Mutating a minibinder against integration host factor subunit beta

The target was the beta subunit of integration host factor, a DNA-bending protein, here from Alphaproteobacteria. Its site was a largely hydrophobic surface formed by helices, strands and loops, with several aromatic and a few charged side chains.

Target sequence: MEKNVNKFDIIKILSKKKGLTEKDSKIIIATIIDEITQALRFGDRVEFRGFGVFYVKKREERTARNPKTGEKIVTDKKNIPYFKMSKILYEYINQ

The starting binder had 63 residues and met the site with two helices: SEKEELKQLLKQLQEIYEKLQEIYEEAAEEGEDGEEEKEELEDLMFLAAIAQMIVEEMIEEED

Computed backbone of the complex, before any changes:
């Protein structure tokens, strides 16, 4: 059974929910994904309120600065994201 | 490896989505009594889908 979420289905859902064309919804979704992916690559913490938090474990080898924030990041090892469910999501899943 | 860790993260998010979908389908069987719960679950499933797409993008960047 298909376990991956289809990007096309998500575009349709957003279009219907917000009264947008599918073309505009595709652009919005792609932009959100790109921005969050980039933030995680730079070691930022990304919170989806009510859902959970992506966070990154940093390795102590070398540092560089995030060009947008000026904060130190580890560049010799790639930042690997981890996910923690919010309390609300955890309760929905585990009762 | 990083790619294997990303795939484990993706599997975690897929399992979250699947559990939400099961709960959503059960609430849908309750008809109008489950309407508000279905809307909350739809929002959570949307966010879980976005989360999966982010991780899939990161996996594709490793190729």
């Amino acid at each position: 059974m298909e376990k991956n979420v289809n990007k096309f289905d998500i575009i349709k859902i957003l279009s219907k929910k917000k009264g947008l064309t599918e073309k505009d919804s595709k652009i919005i979704i792609a932009t959100i994904i790109d921005e969050i992916t980039q933030a995680l690559r730079f070691g930022d913490r990304v919170e989806f309120r009510g859902f959970g938090v992506f966070y990154v474990k940093k390795r102590e080898e070398r540092t560089a600065r995030n060009p947008k924030t000026g904060e130190k990041i580890v560049t010799d090892k790639k930042n690997i994201p981890y996910f923690k469910m919010s309390k609300i999501l955890y309760e929905y899943i585990n009762q | 490896s990083e790619k294997e860790e990303l795939k484990q993260l993706l599997k975690q998010l897929q399992e979250i989505y699947e559990k939400l979908q099961e709960i959503y389908e059960e609430a849908a069987e309750e008809g109008e009594d489950g309407e508000e719960e279905k809307e909350e679950l739809e929002d959570l499933m949307f966010l879980a889908a976005i989360a999966q797409m982010i991780v899939e993008e990161m996996i594709e960047e490793e190729d």

All structures and effects on binding described here came from calculation rather than experiment. Each variant was built on the best design so far, called the baseline, and its mutations were carried forward only if it became the new baseline.

1. The first variant combined L9F, Q14M and L47R. Binder L9 had rested on target P81, Y82 and F83, Q14 had hydrogen-bonded to target N4, and L47 had lain against target F48 and F51. The prediction was that, should these mutations be made, recognition would deteriorate sharply. No reliable pose emerged, but placing a charge against two phenylalanines was a plausible cause.

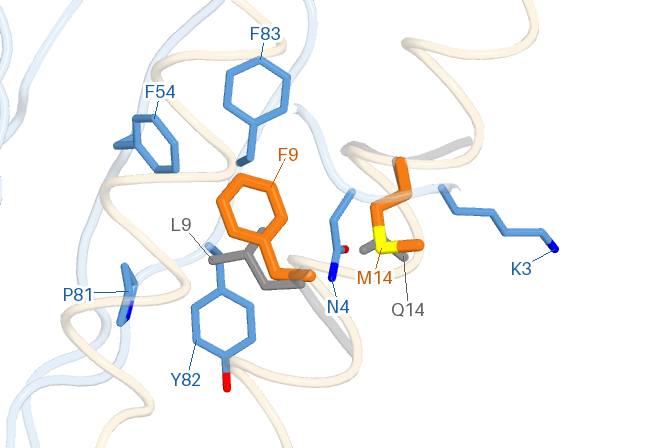
L9F and Q14M overlaid on the baseline pose, with old side chains gray, new ones orange, and target residues including N4, P81 and F83 blue. These views use one predicted model apiece and draw its polar contacts as dashes; a bond that most other predictions lack is treated as absent in the text.

2. E2L, L20K and A51R replaced, respectively, a salt bridge to target R41, a leucine against target L89 and I93, and an alanine against target F51 and F54. In this variant, the binder's predicted hold was far weaker. The complex could not be modelled with confidence, perhaps because two long, charged side chains now faced nonpolar patches.

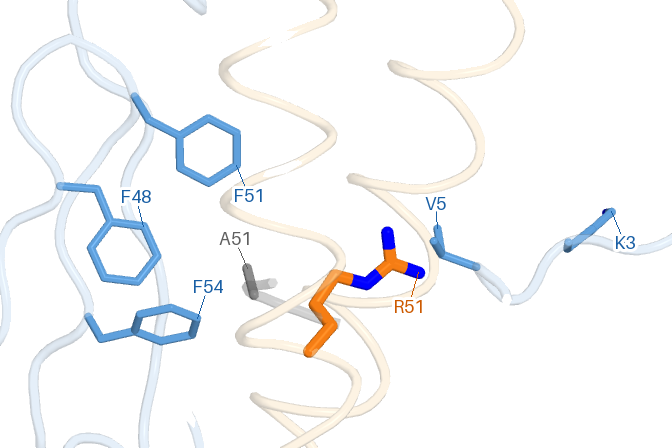
A51R overlaid on the baseline pose, with target F48, F51 and F54.

3. Next came L9I, I54V and E57Q. Binder L9 had contacted target P81 to F83, I54 had met target I33 and I36, and E57 had lain on target I33 near the like-charged D34. The computed effect was favorable, and this variant became the baseline. I9 kept target P81 and Y82, V54 kept both isoleucines, and Q57 hydrogen-bonded to target D34. Exchanging repulsion for a hydrogen bond probably helped, although no mutation was tested alone.

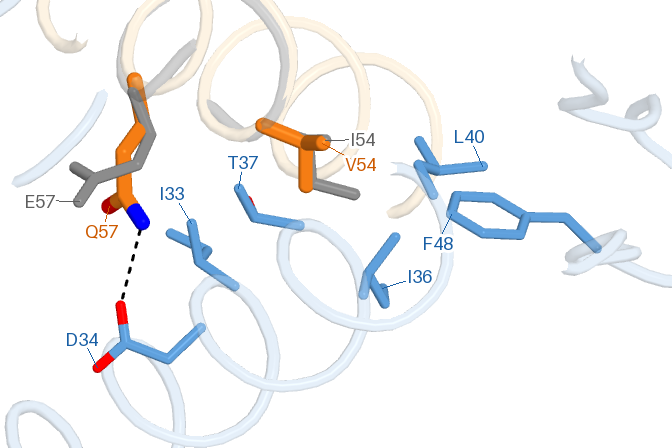
I54V and E57Q with target I33, D34 and I36.

4. E5Q, E37A and A48G altered residues that had, in turn, touched target I80 and P81, hydrogen-bonded to target Y92, and rested on target F51. In silico, affinity was about on par with the baseline, which was retained. Q5 added a hydrogen bond to the backbone of target P81, A37 made no lasting contact, and G48 only grazed target F51. Small gains and losses may have cancelled.

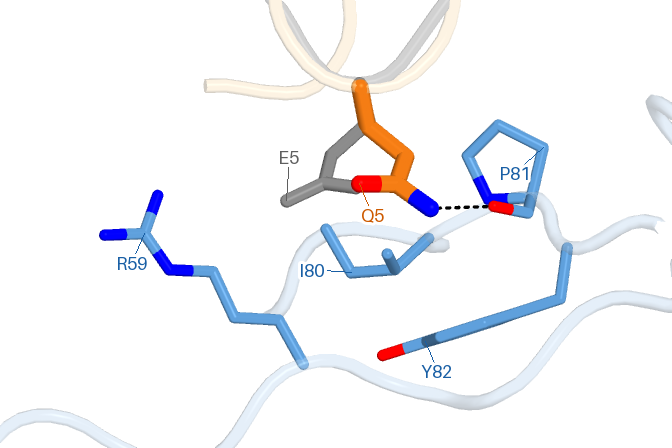
E5Q with target I80, P81 and Y82.

5. This variant carried E5A, Q12E, L20R and M53T. Binder E5 had touched target I80 and P81, Q12 had brushed target F83 and M85, L20 had met target I93, and M53 had spanned target K7, I10 and I33. Binding was expected to be much weaker than the baseline's. No dependable pose was found, though a charge at 20 and a short polar residue at 53 could each have cost hydrophobic packing.

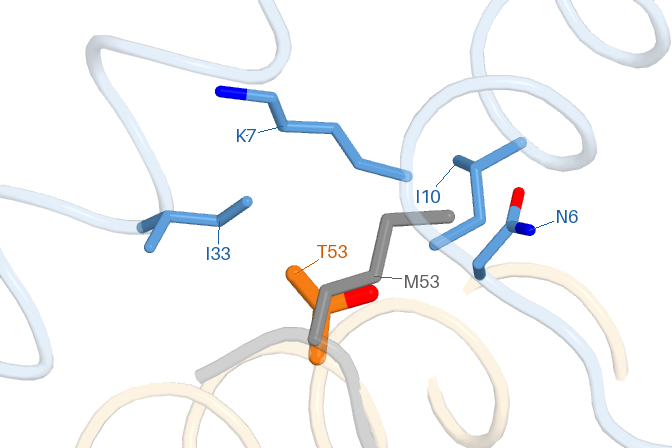
M53T with target K7, I10 and I33.

6. I9A, M53V and V54M resized three nonpolar residues. Binder I9 had contacted target P81 and Y82, M53 target K7, I10 and I33, and V54 target I33 and I36. So engineered, the binder was predicted to be a looser partner. M54 reached further, to target L40 and F54, and V53 added target N6, but A9 merely skimmed target F83 and binder Q57 lost its hydrogen bond. The added contacts apparently did not repay those losses.

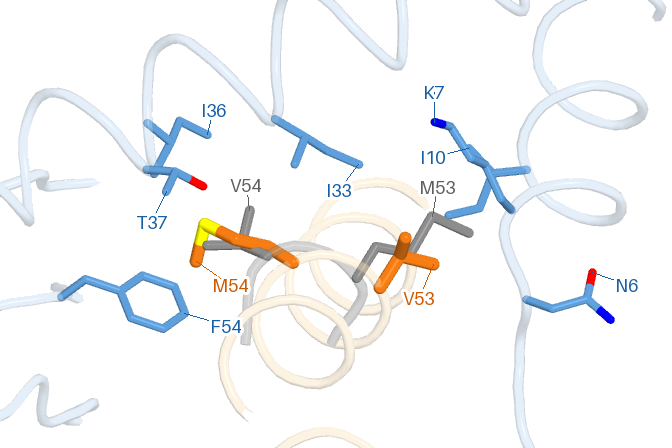
M53V and V54M with target I10, I33, I36 and F54.

7. E5D, E40Y and A49S followed. Binder E5 had lain on target I80 and P81, E40 had lacked a regular partner, and A49 had touched target I10. With these mutations, recognition was predicted to improve, and all three entered the baseline. D5 kept target P81 and S49 kept target I10, while Y40 now leaned on target Y92. The new aromatic contact was a likely contributor, though its share was not isolated.

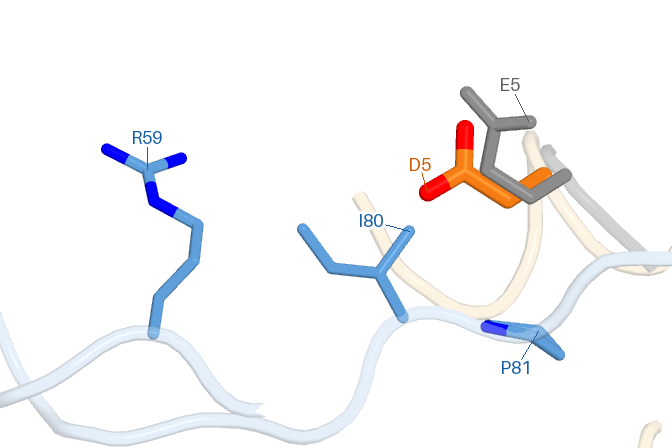
E5D with target R59, I80 and P81.

8. A48I was joined by two reversions, V54I and Q57E. Binder A48 had sat against target F51, V54 had met target I33 and I36, and Q57 had hydrogen-bonded to target D34. The modelled hold on the target was far weaker, with no trustworthy pose. Isoleucine may have been too bulky at 48, and glutamate presumably restored the repulsion with target D34.

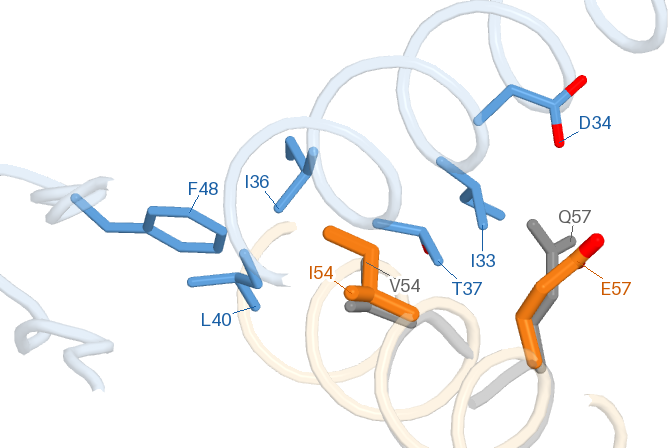
V54I and Q57E overlaid on the baseline pose, with target I33, D34 and I36.

9. L13E, F46Y and E61R changed a leucine among target F51, F54 and F83, a phenylalanine on target I10, and a glutamate paired with target R41. The computed effect was strongly unfavorable. E13 kept only target F83, Y46 stayed on target I10, and R61 just reached target D34. The salt bridges to target R41 and K17 both disappeared. Their loss, together with a carboxylate in an aromatic cluster, probably contributed.

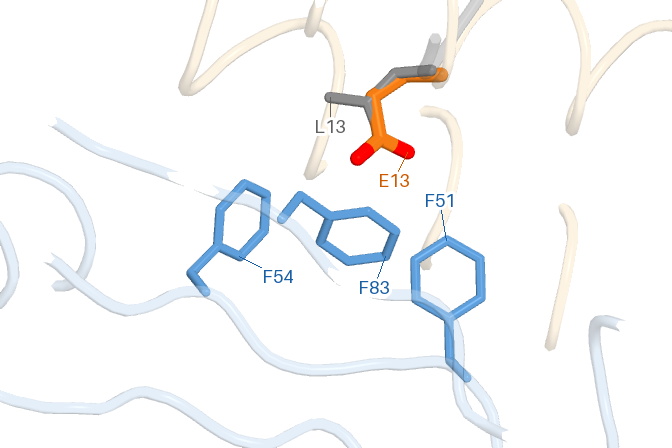
L13E with target F51, F54 and F83.

10. The next set was E39Q, V54A and M58L. Binder E39 had grazed target K17, V54 had met target I33 and I36, and M58 had covered target L40 and R41, with a backbone hydrogen bond to the latter. In silico, affinity declined relative to the baseline. Q39 remained peripheral, A54 kept both partners, and L58 exchanged target R41 for T37. Binder I50 and V55 lost target F48 and F54, respectively, suggesting a less snug second helix.

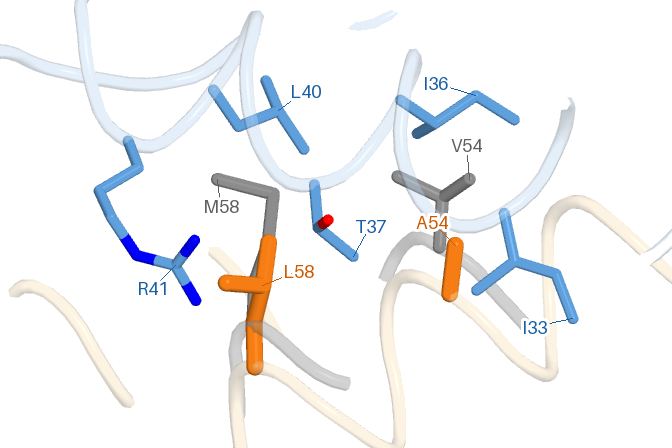
V54A and M58L with target I36, T37, L40 and R41.

11. E2Y, Y17F, I23L and E61L were made together. Binder E2 and E61 had both formed salt bridges with target R41, Y17 had lacked a stable contact, and I23 had touched target Y92 and I93. This variant was expected to bind more strongly than the baseline, and replaced it. Y2 lay on target N79 and P81, F17 on target F8, L23 on target Y92, and L61 on target R41. Binder Q57 gained a hydrogen bond to target T37. The new packing may have outweighed the salt bridges, which often contribute little when exposed to water.

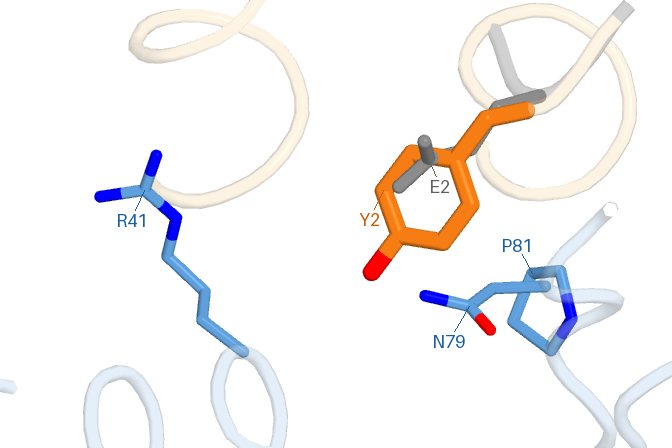
E2Y with target R41, N79 and P81.

12. K19M, L44W and V54W came next. Binder K19 had touched target I93, L44 target L89 and Y92, and V54 target I33, I36 and T37. The target was predicted to find this binder a much looser partner. M19 kept its contact, and both tryptophans spread further, W44 to target G50, F51 and I88, and W54 to target L40 and F54. However, binder L13 lost target F51 and F54, so the large rings may have propped the first helix away.

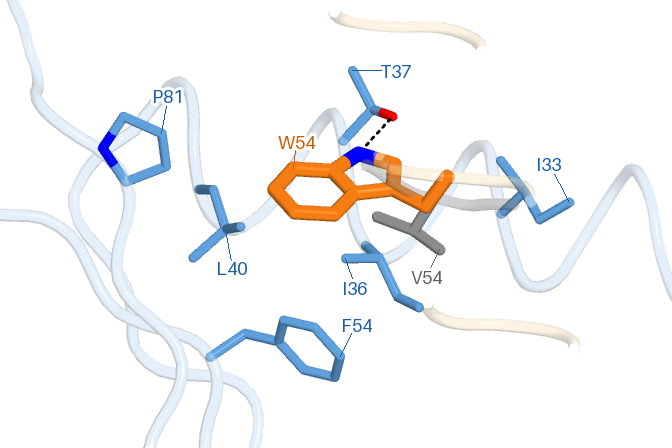
V54W with target I33, I36, T37, L40 and F54.

13. E18R, Q21N and A51R replaced a glutamate near the like-charged target E2, a glutamine without a regular partner, and an alanine against target F48 and F54. With these changes, recognition was predicted to deteriorate greatly, and no reliable pose was obtained. As in variant 2, arginine at 51 probably could not fit against the aromatic rings.

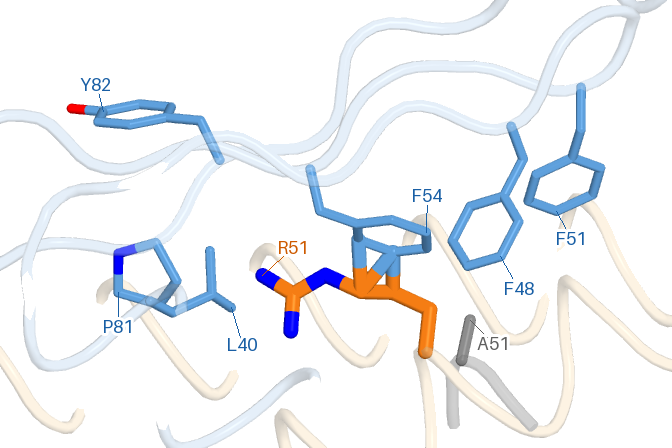
A51R overlaid on the baseline pose, with target F48, F51 and F54.

14. This variant combined L20F, Y40F, L41F and Q57E. Binder L20 had brushed target L89 and I93, Y40 and L41 had both contacted target Y92, and Q57 had hydrogen-bonded to target D34 and T37. The computed hold was far weaker and the binder's placement uncertain. Renewed repulsion from target D34, or crowding near target Y92, could have been responsible.

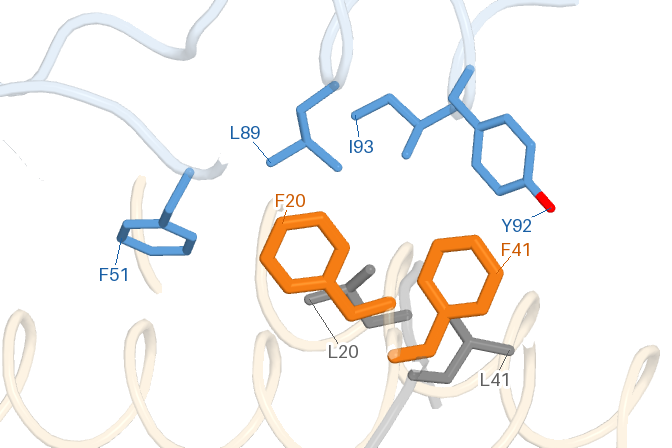
L20F and L41F with target L89, Y92 and I93.

15. E18V, L23M and A48L altered residues that had lain near target E2, Y92 and F51, respectively. The predicted effect was highly unfavorable, and no pose was secure enough to interpret. Together with variant 8, this suggested little room for a large side chain at binder position 48, although other mutations were present both times.

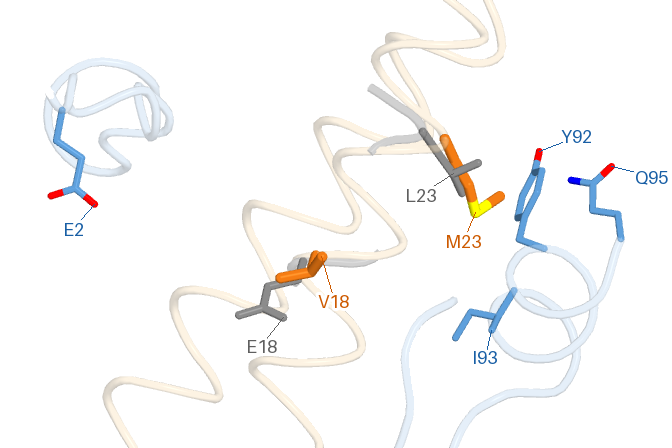
L23M and E18V with target E2, Y92 and I93.

16. I9T, L13F, D43P and F46Y were then combined. Binder I9 had contacted target P81 and Y82, L13 target F51, F54 and F83, and F46 target I10, while D43 had paired with target K17. In silico, affinity fell far below the baseline's. T9 traded packing for a hydrogen bond to the backbone of target P81, F13 lost target F51, and Y46 moved to target I13. Proline removed the salt bridge and may also have distorted the second helix.

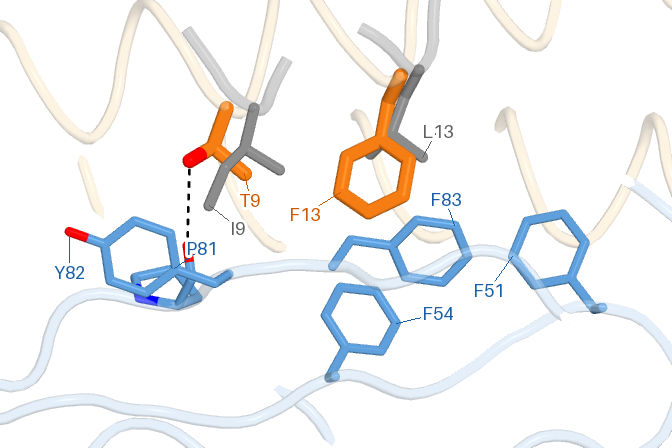
L13F and I9T with target F51, F54, P81 and F83.

17. E42G, L47K and M58R followed. Binder E42 had skimmed target F8 and K17, L47 had rested on target F48 and F51, and M58 had covered target T37 and L40. Much weaker binding than the baseline's was expected. The binder shifted, none of the new residues held a contact, and binder L61 left target R41. The two positive charges were probably poorly accommodated where nonpolar side chains had packed.

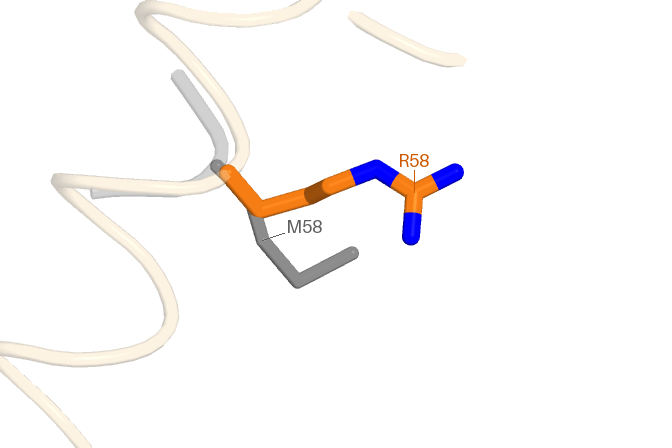
M58R, with the baseline binder overlaid on the variant's pose.

18. The next variant carried Q14E, I16V, F17L and F46Y. Binder Q14 had made no lasting contact, whereas I16 had met target F51 and M85, F17 target F8, and F46 target I10. So engineered, the binder was modelled as a far looser partner. Without a credible pose, contacts could not explain the result. All three variants containing F46Y fared badly, but none isolated it.

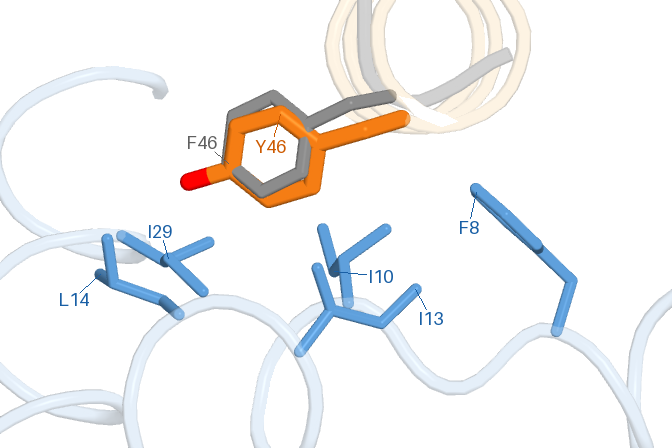
F46Y overlaid on the baseline pose, with target F8, I10 and I13.

19. L13F, Q52L and V54A changed the leucine among target F51, F54 and F83, a glutamine with no regular partner, and the valine on target I33, I36 and T37. Should these mutations be made, the model indicated, recognition would deteriorate severely. F13 lost target F54, L52 found no partner, and A54 kept only target I36. A rigid ring at 13 and an underfilled space at 54 probably both fitted less well.

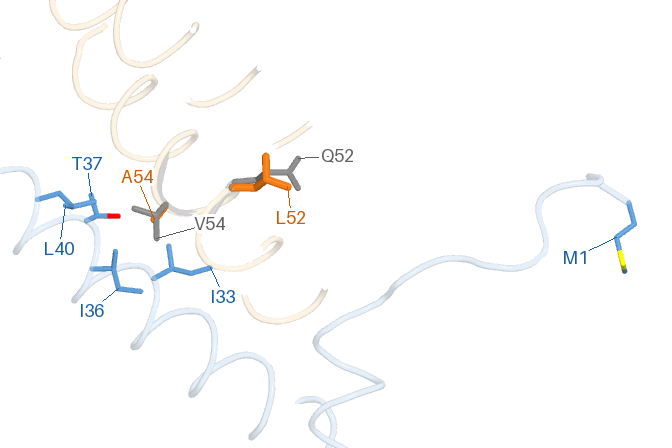
V54A and Q52L with target I33, I36 and T37.

The best design was variant 11, predicted to bind far better than the starting binder. It carried L9I, I54V and E57Q from variant 3, E5D, E40Y and A49S from variant 7, and its own E2Y, Y17F, I23L and E61L.

Final sequence: SYKEDLKQILKQLQEIFEKLQELYEEAAEEGEDGEEEKEYLEDLMFLASIAQMVVEQMIELED

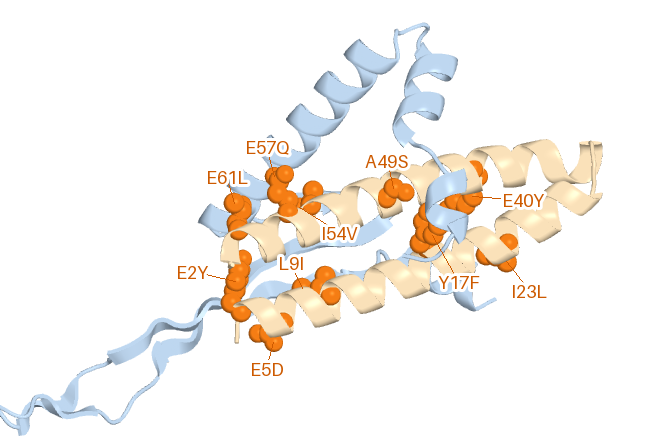
The final complex, with the target pale blue, the binder pale orange, and side chains that differ from the start as orange spheres.

Because mutations always came in groups, the preferences of single positions remained inferences. The predictions favored a closely fitted, nonpolar core against target F48, F51, F54 and F83: leucine at binder positions 13 and 47, isoleucine at 16, and small residues at 48 and 51. Along the target helix bearing I33 to L40, they favored valine at binder position 54, methionine at 53 and 58, and a neutral glutamine at 57 able to hydrogen-bond to target D34 and T37.

Around this core, the favored design set binder Y2 and I9 on target P81, F17 on target F8, Y40 on target Y92 and F46 on target I10. It kept the salt bridge from binder D43 to target K17, whereas those to target R41 appeared replaceable by packing. The predictions argued against charges at binder positions 13, 20, 47, 51 and 58, glutamate at 57, bulk at 48, and anything larger or smaller than valine at 54. Phenylalanine at 13, proline at 43 and tyrosine at 46 were also suspect.